Interviewer: The target is a bacterial PqqA binding protein, and the starting design is an 87-residue minibinder.

Target: MAALTTQTIVRLTPTYRLQWEPVQNAYVLLYPEGMVTLNATAGEILTRCDGMHRVAEIIADLQRLYPETDAATHLSADVLEFMEIARNEGWLRTV

Starting design: DSALERALRRLVLSIEIVEIDGRNYVVFTFRNILDDDGGDGDSFAQKYPLDLFLRFLPGMSDEELAEALEALYEESHAAYRARLAAQ

Structure prediction before any mutation:
């Protein structure tokens, strides 16, 4: 399986649904056997994984959410690292 | 017919609700179309907690449900193959 790059297009695997849970004040990832509560950054990444945008485009959009220098400096690497983890968990697939 | 109806016909032999240790599960019995050229290979089953499954379903169109079913099938087939390899 090839490593993800900024040119890769990703989407949520159809057995997972992303949902905002007001009681938990968090995104959750629902699947038929359970759910995973996500931190805010993971939720914001996954909501953009729609099969229509390259990783580079997702990173650019996320930079508008995290304008501070430290977050922007590491954002590209952090997004790619998270997406690799998510793919290995079966949450994401490449298009 | 709809994408969901076609996917169900192609992939699913039965759907049953079963109680195990006081908890209800929905159990899919899947047709094995990947391991046998004739489509008559050994079927395999996968169960999902009913309460969680019912949280997953609402709000999907027939097309979205068909996509989900196809992905569930692929995941369930992989799990079946893994169980066979562990024997």
């Amino acid at each position: 399986m090839a490593a993800l790059t900024t040119q890769t297009i990703v989407r949520l695997t159809p057995t997972y649904r992303l949902q905002w849970e007001p009681v938990q004040n968090a995104y959750v990832l629902l699947y038929p056997e359970g759910m995973v509560t996500l931190n805010a950054t993971a939720g914001e990444i996954l909501t953009r994984c729609d099969g229509m945008h390259r990783v580079a485009e997702i990173i650019a959009d996320l930079q508008r959410l995290y304008p501070e220098t430290d977050a922007a400096t590491h954002l590209s690497a952090d997004v790619l690292e998270f997406m690799e983890i998510a793919r290995n968990e079966g949450w994401l697939r490449t298009v | 017919d709809s994408a969901l109806e076609r996917a169900l016909r192609r992939l699913v032999l039965s759907i049953e609700i079963v109680e195990i240790d006081g908890r209800n599960y929905v159990v899919f019995t899947f047709r094995n179309i990947l391991d046998d050229d004739g489509g008559d290979g050994d079927s395999f089953a996968q169960k999902y907690p009913l309460d969680l499954f019912l949280r997953f379903l609402p709000g999907m169109s027939d097309e979205e449900l068909a996509e989900a079913l196809e992905a569930l099938y692929e995941e369930s087939h992989a799990a079946y193959r893994a169980r066979l390899a562990a024997q």

How does the binder sit?

Designer: All structures and changes in binding here are computed, not measured. The binder's strand 3 and helices 2 and 3 meet two target loops, one holding P14 and T15, the other P32 and E33. Binder F56 lies against target T15, R17, Y31 and P32, while binder Y48, F53 and L72 also touch P32. Binder R55, E67 and E74 form salt bridges with target E21, R11 and R93, respectively. This design is our first reference, and any trial that improves on the reference takes its place.

Interviewer: What happens with L to I at position 52, in helix 2?

Designer: Predicted affinity is essentially unchanged. Both side chains rest against target E33 and G34, so moving the branch seems to matter little. Binder R55 gains a hydrogen bond to target Q19 without evident benefit, and L52 stays.

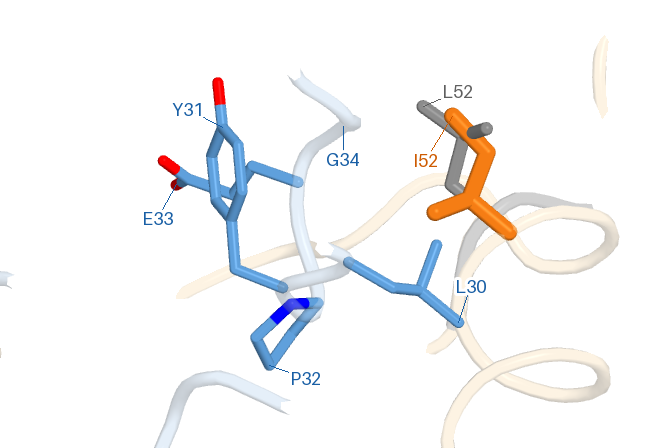
L to I at position 52 near target P32, E33 and G34, with the old side chain gray, the new one orange and target residues blue. Each close-up shows one of several predicted models, with close polar atoms joined by dashes; the text counts only contacts that most of the models share.

Interviewer: And A to Y at position 68 with E to N at position 75, both in helix 3?

Designer: The variant is a poorer predicted binder, with no reliable placement on the target. In the reference, A68 grazes target P14 and T15, and E75 hydrogen-bonds to T15. Tyrosine may crowd that loop, or the shorter asparagine may fail to reach it, but this trial cannot separate the two.

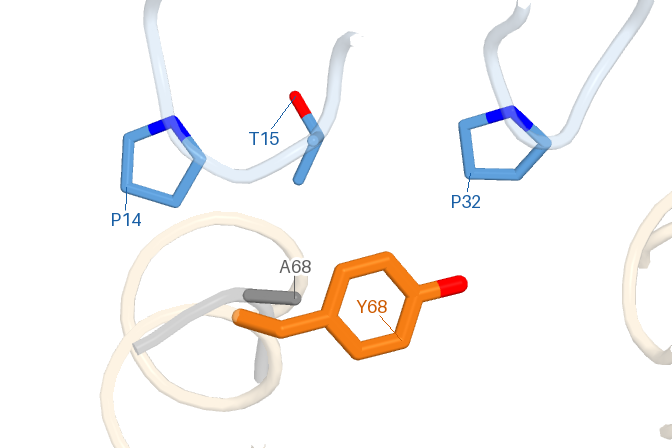
A to Y at position 68, beside target P14, T15 and P32.

Interviewer: What about L to A at position 52 with E to R at position 64, in helix 3?

Designer: Predicted affinity is higher, and this becomes the reference. A52 keeps contact with target E33 but lets go of G34. E64 has no consistent partner, whereas R64 lies against target P14 and hydrogen-bonds to the backbone of P14 and Y16. Arginine's reach and donor groups suit exposed carbonyls, which may offset the like charge of nearby target R11. Binder P49 also gains contact with target E33, and F56 with target Y16. Neither replacement can be credited alone.

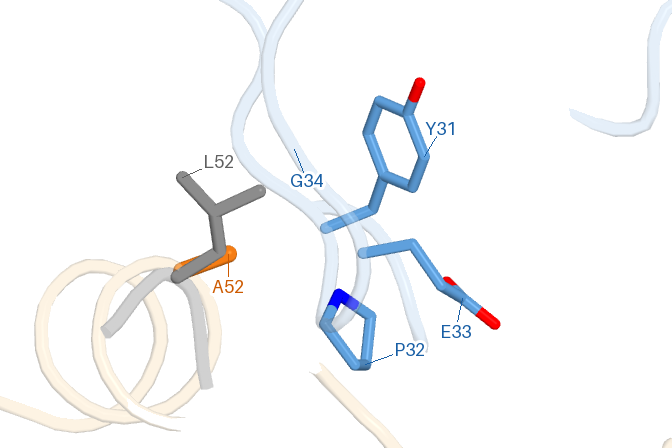
L to A at position 52, near target P32, E33 and G34.

Interviewer: How does A to S at position 71, in helix 3, fare?

Designer: It is predicted to diminish binding. Alanine sits against target P14, while serine gives that up for a hydrogen bond to target R93. An exposed hydrogen bond competes with water, so it may be worth less than a methyl group against a proline ring.

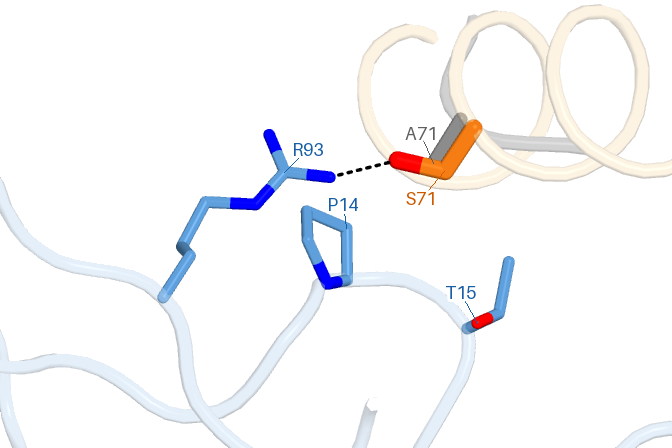
A to S at position 71, with target P14, T15 and R93.

Interviewer: Next is F to I at position 56, in helix 2, with P to D at position 58, in the following loop.

Designer: Predicted affinity is much lower, and the complex has no dependable arrangement. In the reference, F56 spans target T15, Y16, R17, Y31 and P32, and both binder residues make backbone hydrogen bonds with R17. Isoleucine lacks the ring's broad face, and aspartate adds charge and backbone freedom. Either could be responsible.

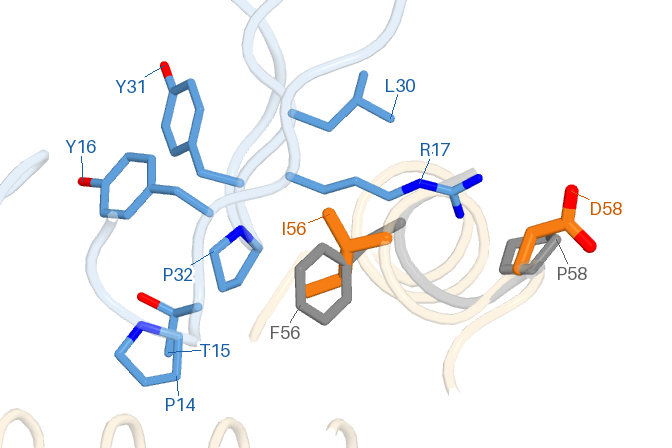
F to I at position 56 and P to D at position 58, near target T15, R17, Y31 and P32.

Interviewer: And F to M at position 56 by itself?

Designer: That is a far poorer predicted binder, without a trustworthy docked position. Methionine is hydrophobic but narrow and flexible. Since nothing else changes, I infer that bridging the two target loops calls for the flat, rigid ring.

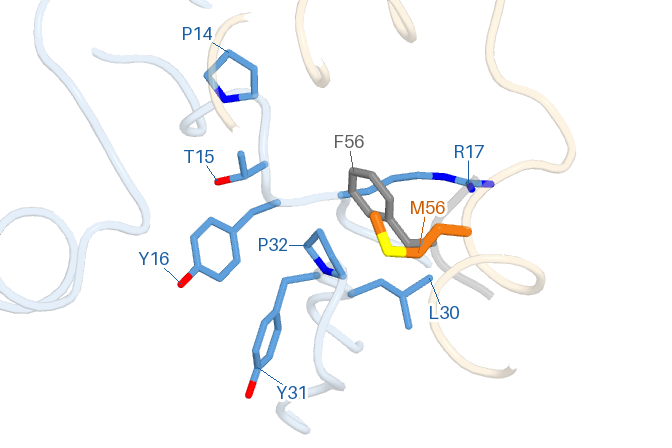
F to M at position 56, laid onto the reference pose beside target T15, R17, Y31 and P32.

Interviewer: What about Y to F at position 48, in strand 3, with E to Q at position 67, in helix 3?

Designer: Together they are predicted to diminish binding sharply, leaving the binder's placement uncertain. Y48 normally touches target P32 and E33, and E67 lies against target P14 while pairing with R11. Phenylalanine drops a hydroxyl, and glutamine drops the charge that a salt bridge needs. Both look conservative, and their effects cannot be disentangled.

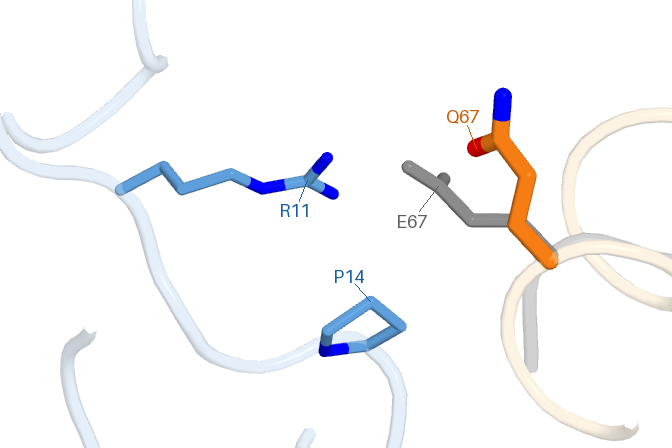
E to Q at position 67, laid onto the reference pose near target R11 and P14.

Interviewer: What does A to T at position 52 do?

Designer: Predicted affinity is lower. Threonine keeps alanine's contact with target E33, reaches G34 and hydrogen-bonds to the backbone of P32, so the contacts do not explain the loss. Its polarity may be a cost, but branching alone is a weak explanation, since isoleucine matches leucine here.

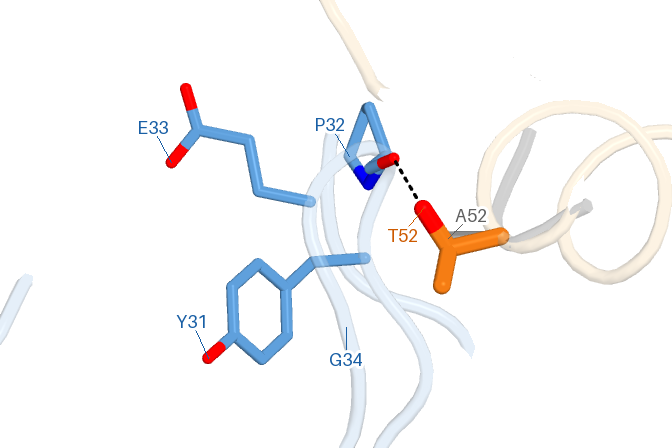
A to T at position 52, next to target P32, E33 and G34.

Interviewer: And A to Y at position 68, now alone?

Designer: Predicted affinity is far lower. Where alanine only brushes target P14 and T15, tyrosine presses against T15 and P32, and binder F53 and F56 both lose contact with P32. The big ring appears to gain its place at their expense.

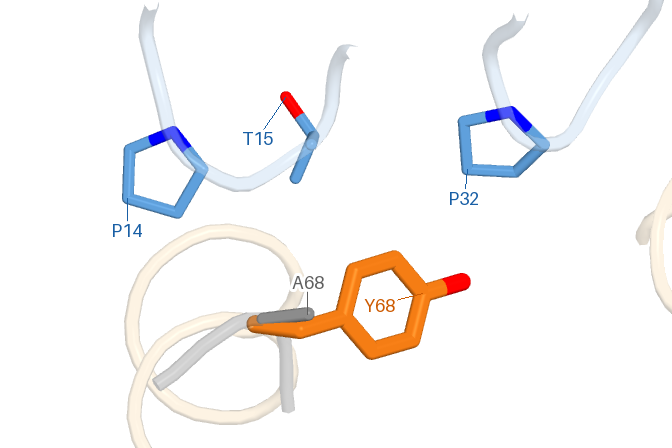
A to Y at position 68, among target P14, T15 and P32.

Interviewer: Then F to P at position 53, in helix 2, with A to V at position 68?

Designer: This pair makes a much poorer predicted binder, whose position cannot be modelled with confidence. In the reference, F53 touches target P32 and shares a backbone hydrogen bond with it. Proline removes both the aromatic ring and the backbone NH, while valine adds bulk beside target P14 and T15. Both are plausible causes.

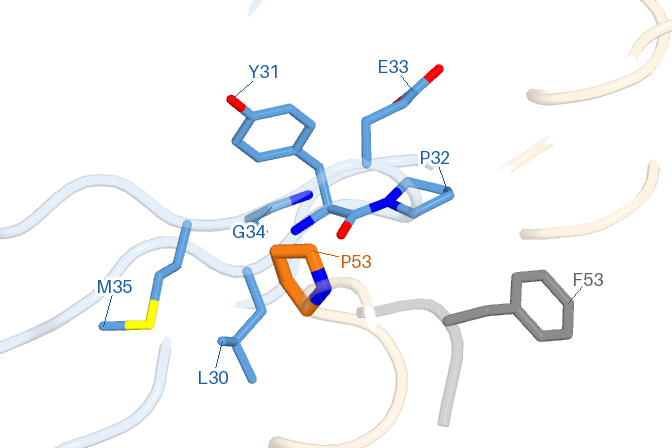
F to P at position 53, laid onto the reference pose by target Y31, P32 and E33.

Interviewer: How about L to K at position 72, in helix 3?

Designer: It is predicted to diminish binding greatly, and no convincing complex emerges. Leucine nestles against target T15 and P32. Lysine would probably bury a charge on that uncharged surface, with nothing to repay the loss of surrounding water.

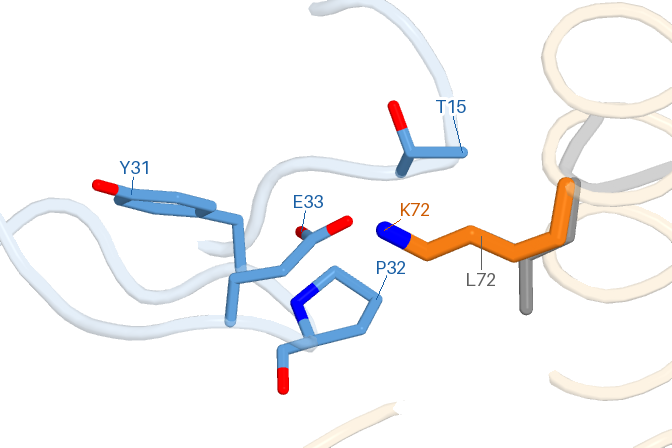
L to K at position 72, laid onto the reference pose near target T15 and P32.

Interviewer: And Y to S at position 48 with F to N at position 56?

Designer: Predicted affinity is much lower, and the binding geometry is unresolved. The rings at both positions touch target P32 in the reference, and small polar side chains are unlikely to cover the same surface. That agrees with the methionine result at 56, but says little about 48 alone.

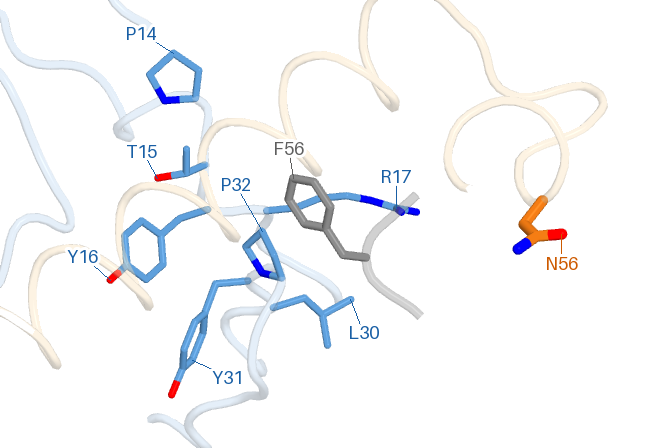
F to N at position 56, laid onto the reference pose among target T15, R17, Y31 and P32.

Interviewer: What comes of P to Y at position 49, in strand 3, with E to V at position 67?

Designer: The result is a poorer predicted binder. Proline rests against target E33, whereas tyrosine only skims P32 and E33. Valine keeps the contact with target P14 but loses the salt bridge to R11. Both trials that remove this charge suggest it is useful, though each includes another replacement.

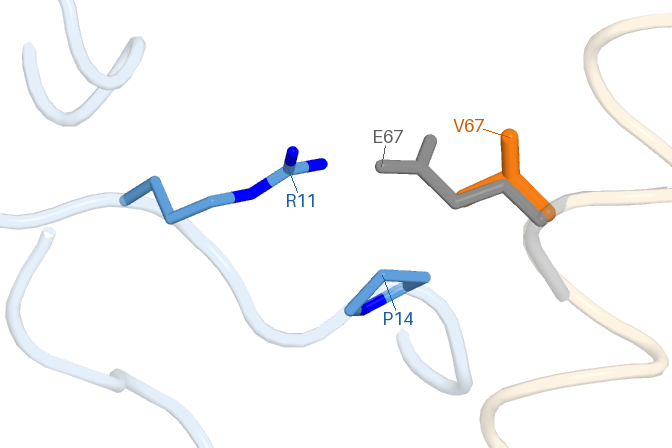
E to V at position 67, beside target R11 and P14.

Interviewer: And L to M at position 72?

Designer: It is predicted to boost binding, so M72 enters the reference. Methionine touches target T15 and P32 just as leucine does, and binder A71 gains contact with T15. It is flexible like lysine but uncharged, so it may adapt to this surface without the same penalty.

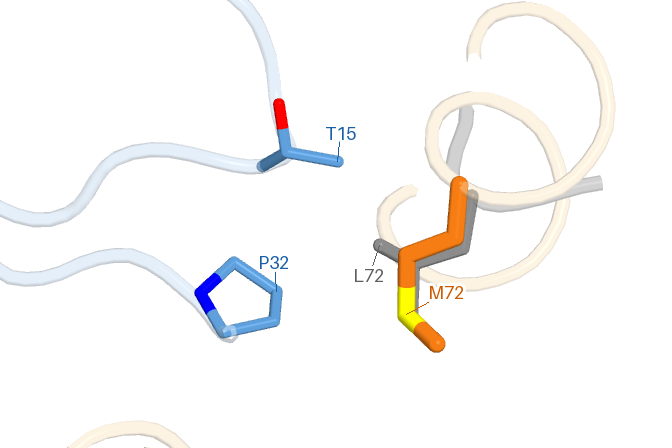
L to M at position 72, against target T15 and P32.

Interviewer: What about I to V at position 33, in a binder loop?

Designer: Predicted affinity holds about level. Neither residue has a lasting contact with the target, which fits the lack of effect. The reference keeps isoleucine.

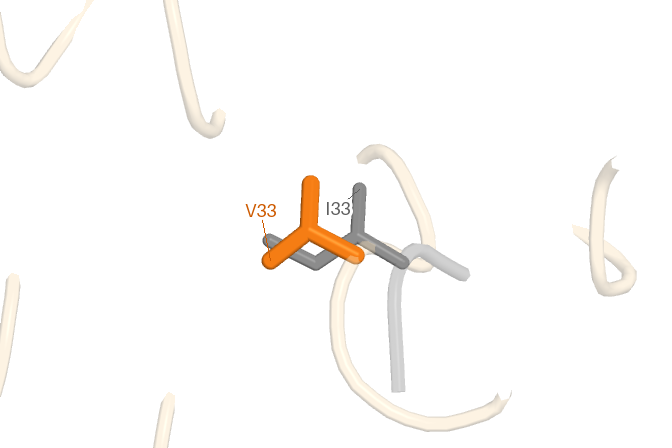
I to V at position 33, with no target residue close enough to be drawn.

Interviewer: How does L to I at position 57, in helix 2, turn out?

Designer: It gives a better predicted binder and is carried forward. Both residues only graze target R17, and binder F53 loses its packing against target P32. The contacts offer no explanation for the gain.

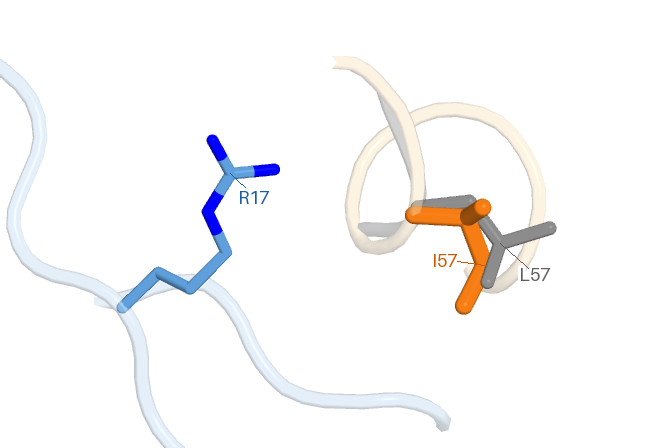
L to I at position 57, near target R17.

Interviewer: And P to A at position 58?

Designer: Predicted affinity is higher, and the reference takes A58. The backbone hydrogen bond to target R17 persists, while binder A71 loses its contact with target T15. Alanine may let the loop settle more comfortably, but the contacts do not show why it helps.

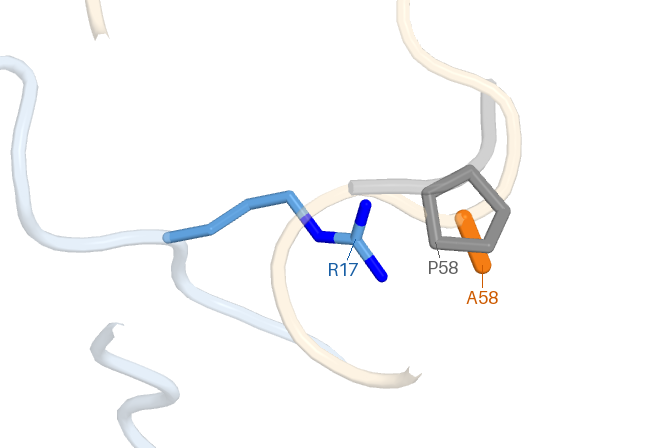
P to A at position 58, beside target R17.

Interviewer: Which design is best overall?

Designer: The one combining A52, I57, A58, R64 and M72. Its predicted affinity is far higher than the starting design's, and its interface is modelled with confidence.

Final design: DSALERALRRLVLSIEIVEIDGRNYVVFTFRNILDDDGGDGDSFAQKYPLDAFLRFIAGMSDERLAEALEAMYEESHAAYRARLAAQ

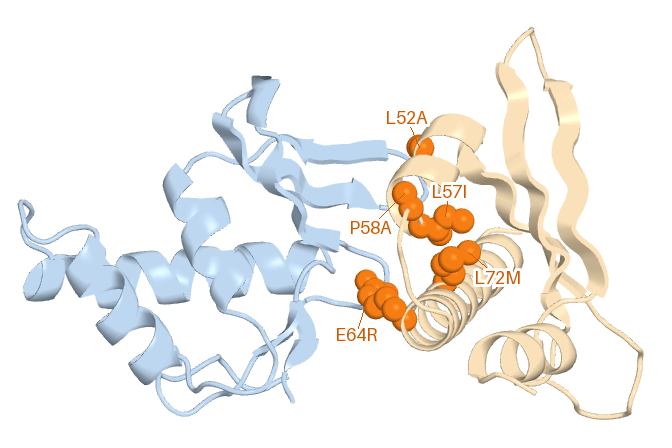
The whole final complex, with the target pale blue, the binder pale orange and the side chains that differ from the start as orange spheres.

Interviewer: What does this target want from a binder?

Designer: The predictions favor close, uncharged packing around target P14, T15 and P32. On the binder, that means phenylalanine at 56, a hydrophobic residue at 72, preferably methionine, and alanine at 68 and 71. Y48, P49 and F53 line the target's P32 and E33 loop, though none is tested alone.

Around that center, the favored design keeps E67 and E74 opposite target R11 and R93, E75 at target T15, and a backbone hydrogen bond from 58 to target R17. It pairs alanine at 52 with an arginine at 64 that reaches the target backbone, and benefits from I57 and A58 for unclear reasons.

The predictions argue against losing the ring at 56, adding bulk at 68 or putting lysine at 72. They also disfavor serine at 71 and threonine at 52, where a new hydrogen bond comes with lower predicted affinity.